Student: The target is a metal-dependent transcriptional regulator from Methanoregulaceae: MRKKTIEEYIELIYSLEKRDGHAHTGLIASEMNIKPPSVTQMLQKLKREGLVCYQSYSGATLTPKGNEMARRLMEKHRVIEEFLKMIGIEQNVAELEACQIEHHVSINTARQVERFVRYLKKKNDDEGWLDEFKKTVMI

The starting nanobody is: QVQLAESGGGLVQPGGSLRLSCSASGGISRLFIMGWYRQAPGKQRELVASIRYFIGEKTNYADSVKGRFTISRDNVEKRVYLEMNNLKPEDTAVYYCNATTSSGNYWGQGTQVTVSS

A model of the two together, with the target as the first chain:
Amino acid sequence: MRKKTIEEYIELIYSLEKRDGHAHTGLIASEMNIKPPSVTQMLQKLKREGLVCYQSYSGATLTPKGNEMARRLMEKHRVIEEFLKMIGIEQNVAELEACQIEHHVSINTARQVERFVRYLKKKNDDEGWLDEFKKTVMI
Amino acid sequence: QVQLAESGGGLVQPGGSLRLSCSASGGISRLFIMGWYRQAPGKQRELVASIRYFIGEKTNYADSVKGRFTISRDNVEKRVYLEMNNLKPEDTAVYYCNATTSSGNYWGQGTQVTVSS
Repeated sequence: MRKKTIEEYIELIYSLEKRDGHAHTGLIASEMNIKPPSVTQMLQKLKREGLVCYQSYSGATLTPKGNEMARRLMEKHRVIEEFLKMIGIEQNVAELEACQIEHHVSINTARQVERFVRYLKKKNDDEGWLDEFKKTVMI
Repeated sequence: QVQLAESGGGLVQPGGSLRLSCSASGGISRLFIMGWYRQAPGKQRELVASIRYFIGEKTNYADSVKGRFTISRDNVEKRVYLEMNNLKPEDTAVYYCNATTSSGNYWGQGTQVTVSS
């Protein structure tokens, strides 16, 4: 099972839990455009791995371990999105691309990017260098 | 804090059309899902349509509105639309915009849609 697929399920369950209180198997199947038996098989796997609480009629929620995985993904997403916007990527594109990139970047890499972004923001508050940078993009 | 502003409700004849709009404003947070719910008097609030912003774009519809309603979004602004066609008296309700983000689940104030002759 691919890491990206597991992380996509975790993110989906997180979002549906936040909206609805839990993620029903039928809604997950519809959202992922796959058949309900495939969703049930994955949810049972995630339950065995301690990532979700799952019951057929109640749907799925995240365990503390599953929520920690979601938290790490959200941390990576936030940092990557912030960096992309800083270098001039349009907000909707930055949000979508950060969503893809987060599955392929380690948490340590994301934290180094965060350090760099914080440094650059501090320098920009003092010196306005981002305006200069954006001018060089248009040759 | 995300703030949601709906517009586009009103009175329309059976078979008519309306377009609802909802804009999201406020602090930066990861947007997961936006959508529309409705609540008729004496009934529970029900999902009408939703659009997901991650794992690729995906729309969902209540069975009662499939083929008649279309949800879409503005790719530049955080705004969603609900195109409502072939409206029926049973579509009469207060329509609420909903947004689910990493910071919370947010609701608009609602806009009345009335389908009556």

Tutor: Every structure and outcome here is a computed prediction, with no laboratory measurement behind it.

Student: Numbering each chain sequentially, take N to D at position 105, in the binder's CDR3. N105 rests against target R19 and hydrogen-bonds to its backbone. What would you anticipate?

Tutor: A predicted decline, so the start remains the running best. D105 still touches R19 but loses the hydrogen bond, probably because aspartate lacks asparagine's donor group.

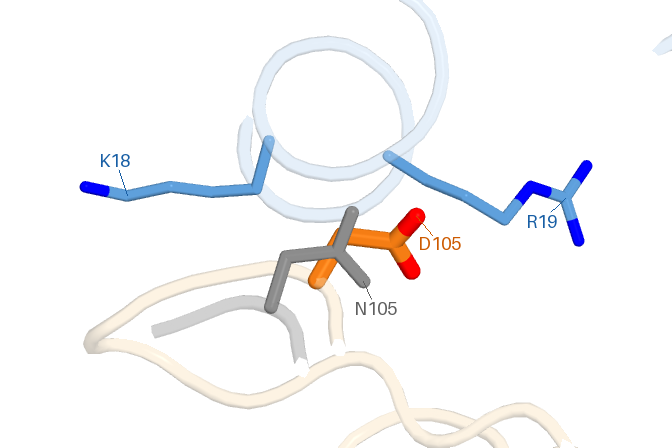
N to D at position 105 beside target K18 and R19, with the old side chain gray, the new one orange and target residues blue. Dashes in these pictures mark polar contacts in a single prediction; the text counts only contacts that most of the models share.

Student: In CDR1, F32 lies against target Y14, S15 and M74. Does F to D at position 32 strengthen binding?

Tutor: No, predicted binding stays about the same, and F32 stays. D32 touches only S15, with a hydrogen bond, while binder R30 picks up M74 and binder T100 picks up S15. These gains may offset the missing ring.

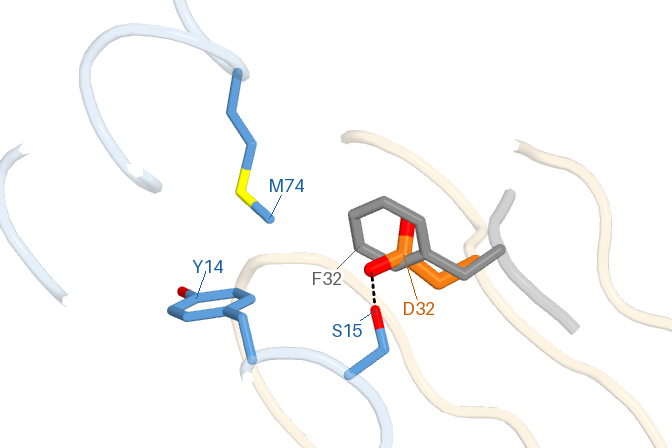
F to D at position 32, with target Y14, S15 and M74.

Student: In CDR2, R52 makes a salt bridge with target E31 and hydrogen-bonds to its backbone. Would you keep R to E at position 52?

Tutor: Drop it; predicted binding suffers badly. The mutant has no reliable docking position. Reversing the charge likely turns attraction to E31 into repulsion.

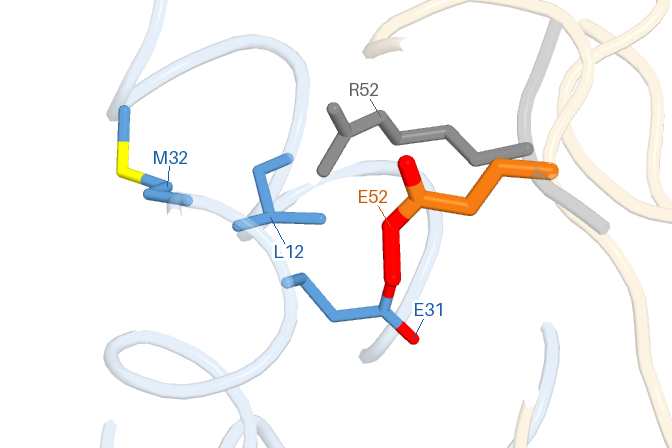
R to E at position 52, with target L12, E31 and M32.

Student: CDR3's S102 only grazes target Y14, K18 and M74. What do you expect from S to R at position 102?

Tutor: A steep predicted decline, so S102 stays. The complex cannot be modelled with confidence, but a long, positive side chain may be unwelcome near target K18 and R71.

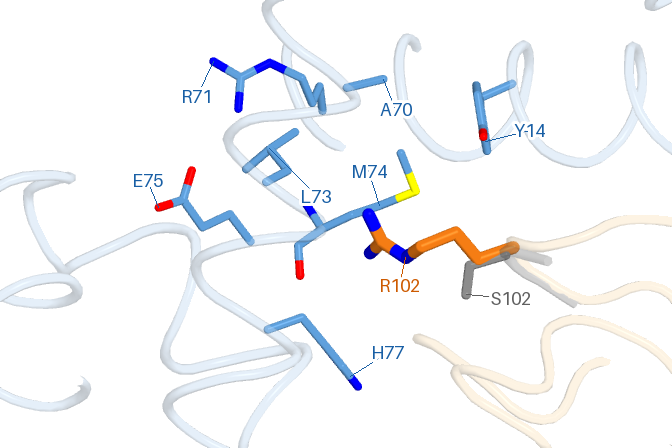
S to R at position 102, overlaid on the earlier design's pose, with target Y14, A70, R71 and M74 among the residues drawn.

Student: CDR2's I55 sits against target E8 and M32. Does I to L at position 55 strengthen binding?

Tutor: Yes, predicted binding improves, and this becomes the running best. L55 keeps E8 but leaves M32, and binder N60 loses its hydrogen bond to target S30. The contacts don't explain the gain; perhaps leucine's branching suits the loop.

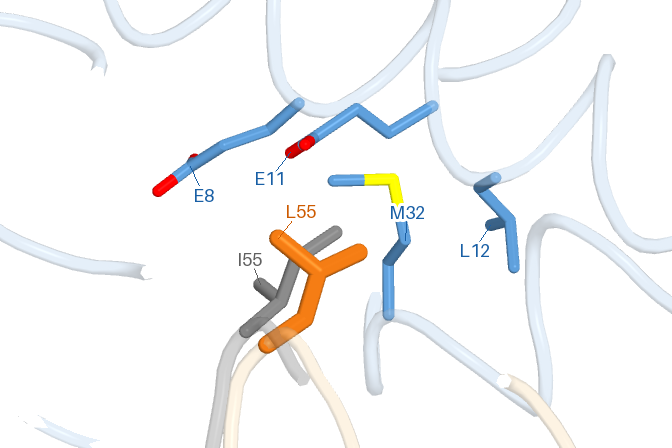
I to L at position 55, with target E8, E11, L12 and M32.

Student: CDR3's S103 just brushes target K18. Would you keep S to G at position 103?

Tutor: Either way; predicted binding hardly shifts, so S103 stays. Glycine makes no lasting contact, and binder S102 loses a backbone hydrogen bond to target Y14. The S103 side chain seems to contribute little.

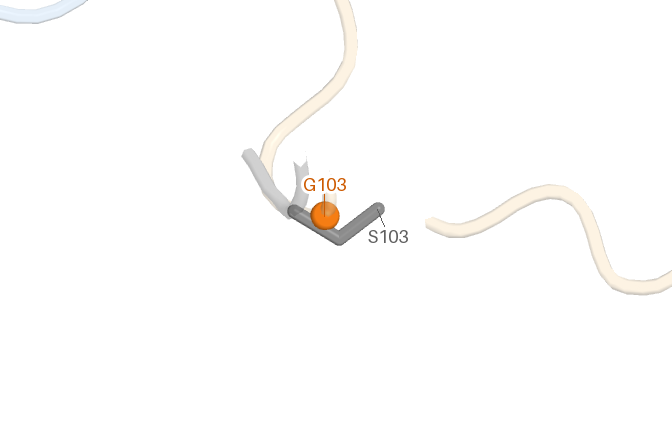
S to G at position 103, with no target residue near enough to draw.

Student: In the running best, S102 has backbone hydrogen bonds to target Y14 and K18. What would you anticipate from S to M at position 102?

Tutor: A predicted decline, so we pass on it. M102 keeps the K18 bond and reaches M74, but loses the Y14 bond. Binder R73 gains a salt bridge to target E95, while binder R30 loses one to target E102. The flexible chain may offer too little packing to cover the losses.

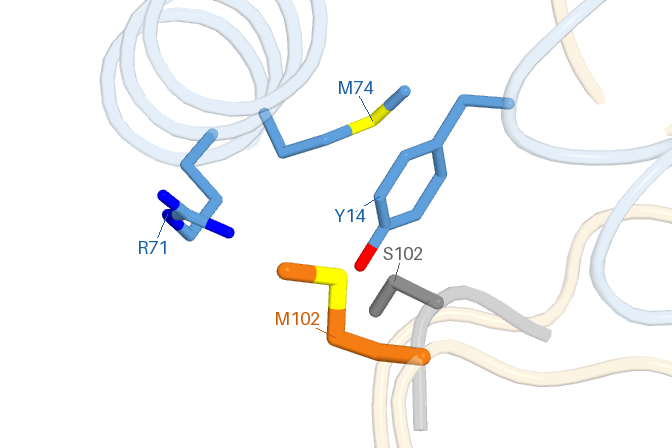
S to M at position 102, with target Y14, R71 and M74.

Student: From that same serine, bonded to Y14 and K18, does S to F at position 102 strengthen binding?

Tutor: Yes, modelled binding is stronger, giving a new running best. F102 keeps the Y14 backbone bond, gives up the K18 one, and nestles against target Y14, A70, R71 and M74. A rigid, nonpolar ring probably covers this patch well.

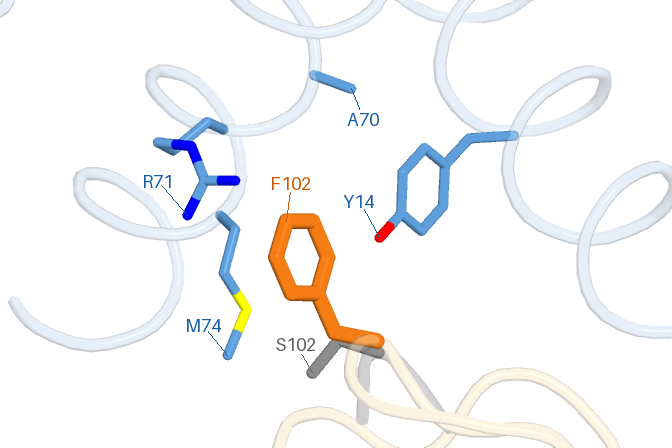
S to F at position 102, with target Y14, A70, R71 and M74.

Student: CDR2's E57 has no consistent contact with the target. Would you keep E to Y at position 57?

Tutor: Either way; predicted binding is about level, so E57 stays. Y57 hydrogen-bonds to target E95 and touches L96, but these contacts may be too exposed to add much.

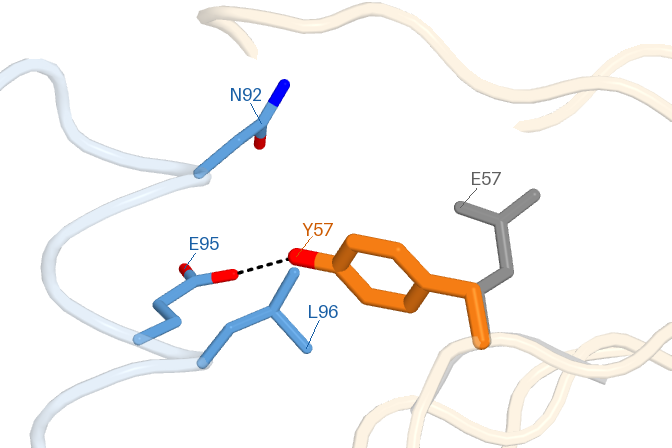
E to Y at position 57, with target N92, E95 and L96.

Student: In CDR1, S29 grazes target M74, and F32 now lies against Y14 and S15. What do you expect from S to N at position 29 together with F to Y at position 32?

Tutor: A predicted improvement, and both changes join the running best. N29 lightly touches target M74 and R78, Y32 keeps the same partners, and binder L55 gains target L12. The fit may tighten subtly, but neither change can be credited alone.

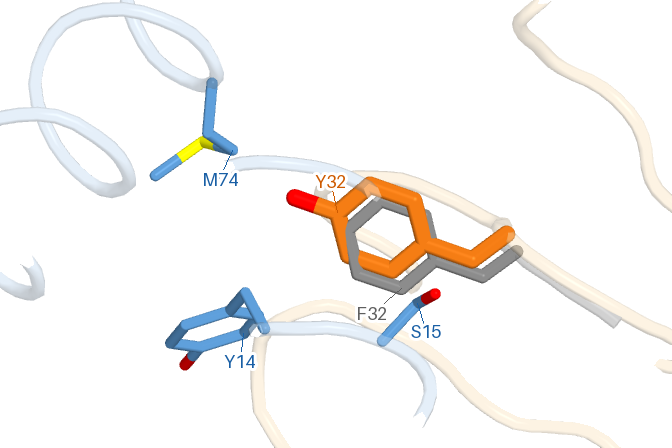
F to Y at position 32, with target Y14, S15 and M74.

Student: CDR3's T101 makes only glancing contact with target K18. Does T to D at position 101 strengthen binding?

Tutor: No, predicted binding gets much weaker, so T101 stays. D101 still only grazes K18. Binder Y37 and N60 gain hydrogen bonds to target R19 and S30, but binder I33, L55 and R73 lose their contacts with target R19, L12 and E95 respectively. Such scattered effects suggest that threonine helps set the loop's shape and the docking angle.

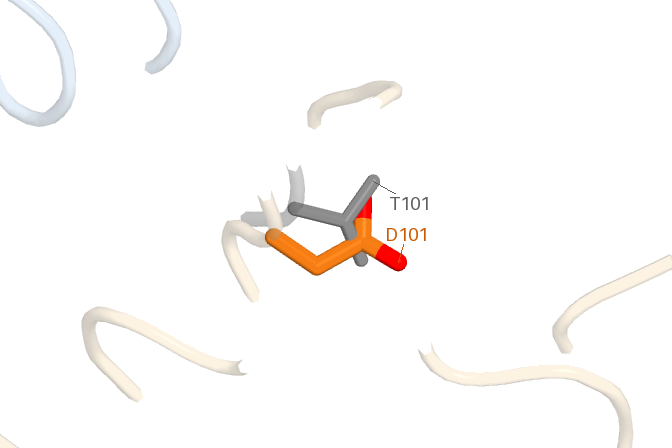
T to D at position 101, with no target residue near enough to draw.

Student: N29 brushes target M74 and R78, while CDR3's T100 presses on K18 and R19. Would you keep N to F at position 29 combined with T to Q at position 100?

Tutor: Drop the pair; predicted binding suffers greatly, and no dependable pose emerges. Either larger side chain could crowd the interface, and this mutant cannot separate their effects.

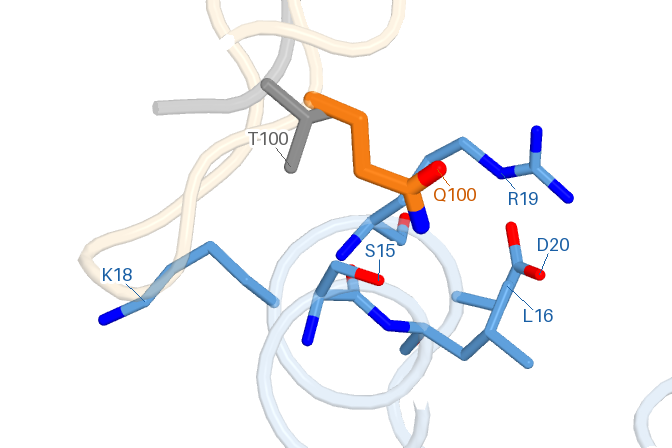
T to Q at position 100, overlaid on the earlier design's pose, with target S15, L16, K18, R19 and D20.

Student: F102 covers target Y14, A70, R71 and M74, with a backbone bond to Y14. What would you anticipate from F to H at position 102?

Tutor: A predicted decline, so F102 stays. H102 retains the backbone bond but packs only against M74, although binder N29 and T100 gain contact with target R78 and S15. A smaller, more polar ring seems to fill the patch less well.

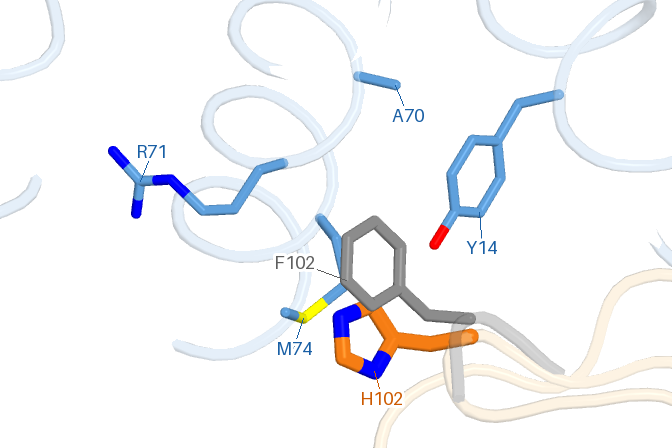
F to H at position 102, with target Y14, A70, R71 and M74.

Student: N98, in CDR3, scarcely reaches target R19. Does N to F at position 98 strengthen binding?

Tutor: No, computed binding is about the same, and N98 stays. F98 leans on R19, but binder I33 loses its contact there and binder N105 its hydrogen bond. It looks like an even trade.

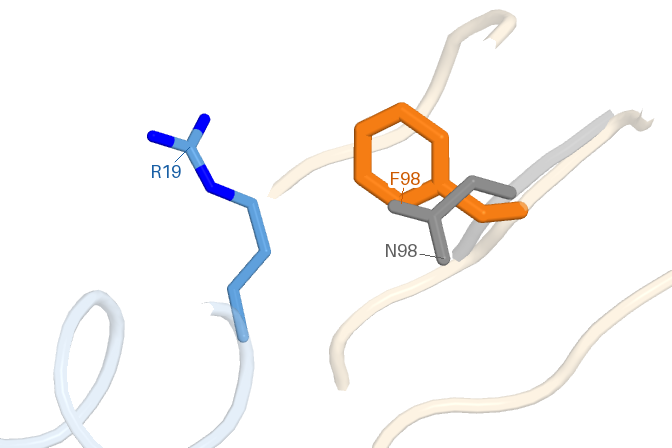
N to F at position 98, with target R19.

Student: L55 rests on target E8 and L12. Would you keep L to P at position 55?

Tutor: Drop it; predicted binding falls sharply. P55 touches target E11 and L12, binder R52 gains L12, and binder I33 and F54 gain contacts with S15. However, binder R30 loses its salt bridge to target E11, its hydrogen bond to H77 and its packing on M74. Proline's constrained backbone may reshape CDR2 and shift the whole binder.

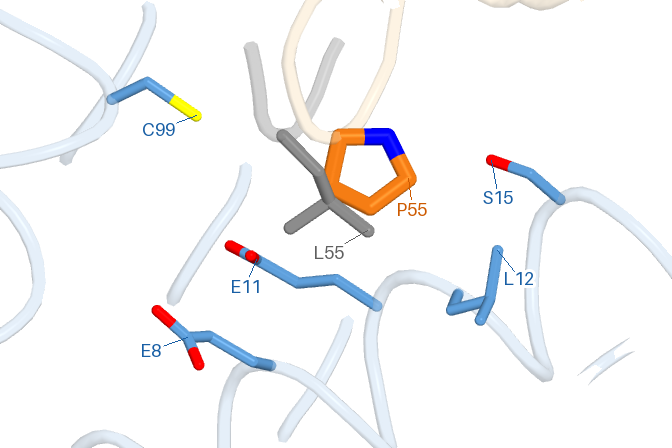
L to P at position 55, with the old binder overlaid on the new pose and target E8, E11, L12, S15 and C99 drawn.

Student: With F102 still against target Y14, A70, R71 and M74, what do you expect from F to D at position 102?

Tutor: A large predicted decline, so F102 stays. D102 keeps only the backbone bond to Y14. Binder N29 and Y32 gain target R78 and E11, but binder R30 loses M74. A short, charged side chain probably leaves the nonpolar patch uncovered.

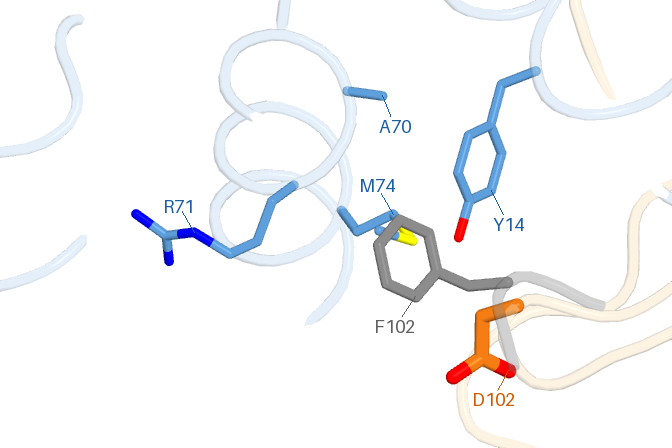
F to D at position 102, with target Y14, A70, R71 and M74.

Student: Which design is best overall?

Tutor: The one with I to L at position 55, S to F at position 102, S to N at position 29 and F to Y at position 32. It is confidently modelled and predicted to bind far better than the start: QVQLAESGGGLVQPGGSLRLSCSASGGINRLYIMGWYRQAPGKQRELVASIRYFLGEKTNYADSVKGRFTISRDNVEKRVYLEMNNLKPEDTAVYYCNATTFSGNYWGQGTQVTVSS

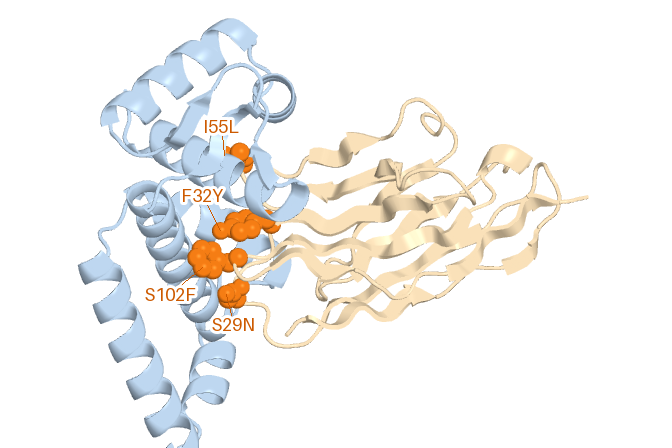
The whole final complex, with the target pale blue, the binder pale orange and side chains that differ from the start as orange spheres.

Student: What does this target want from a binder?

Tutor: The predictions favor positive side chains facing its glutamates: binder R52 at E31, R30 at E11 and E102, and framework R73 and K78 at E95. Of these, only position 52 is tested directly. Framework N75 and V76 add hydrogen bonds to target N92 and Q91.

They also favor nonpolar packing: phenylalanine at binder position 102 against target Y14, A70, R71 and M74, and leucine at 55 against E8 and L12, beside binder F54. Around target R19, the best design keeps binder I33 and T100, plus a hydrogen-bond donor at 105. N29 and Y32 are supported only as a pair.

They argue against acidic side chains at binder positions 52, 101, 102 and 105, arginine, methionine or histidine at 102, proline at 55, and F29 combined with Q100. Extra contacts from positions 57 and 98 bring no clear predicted gain.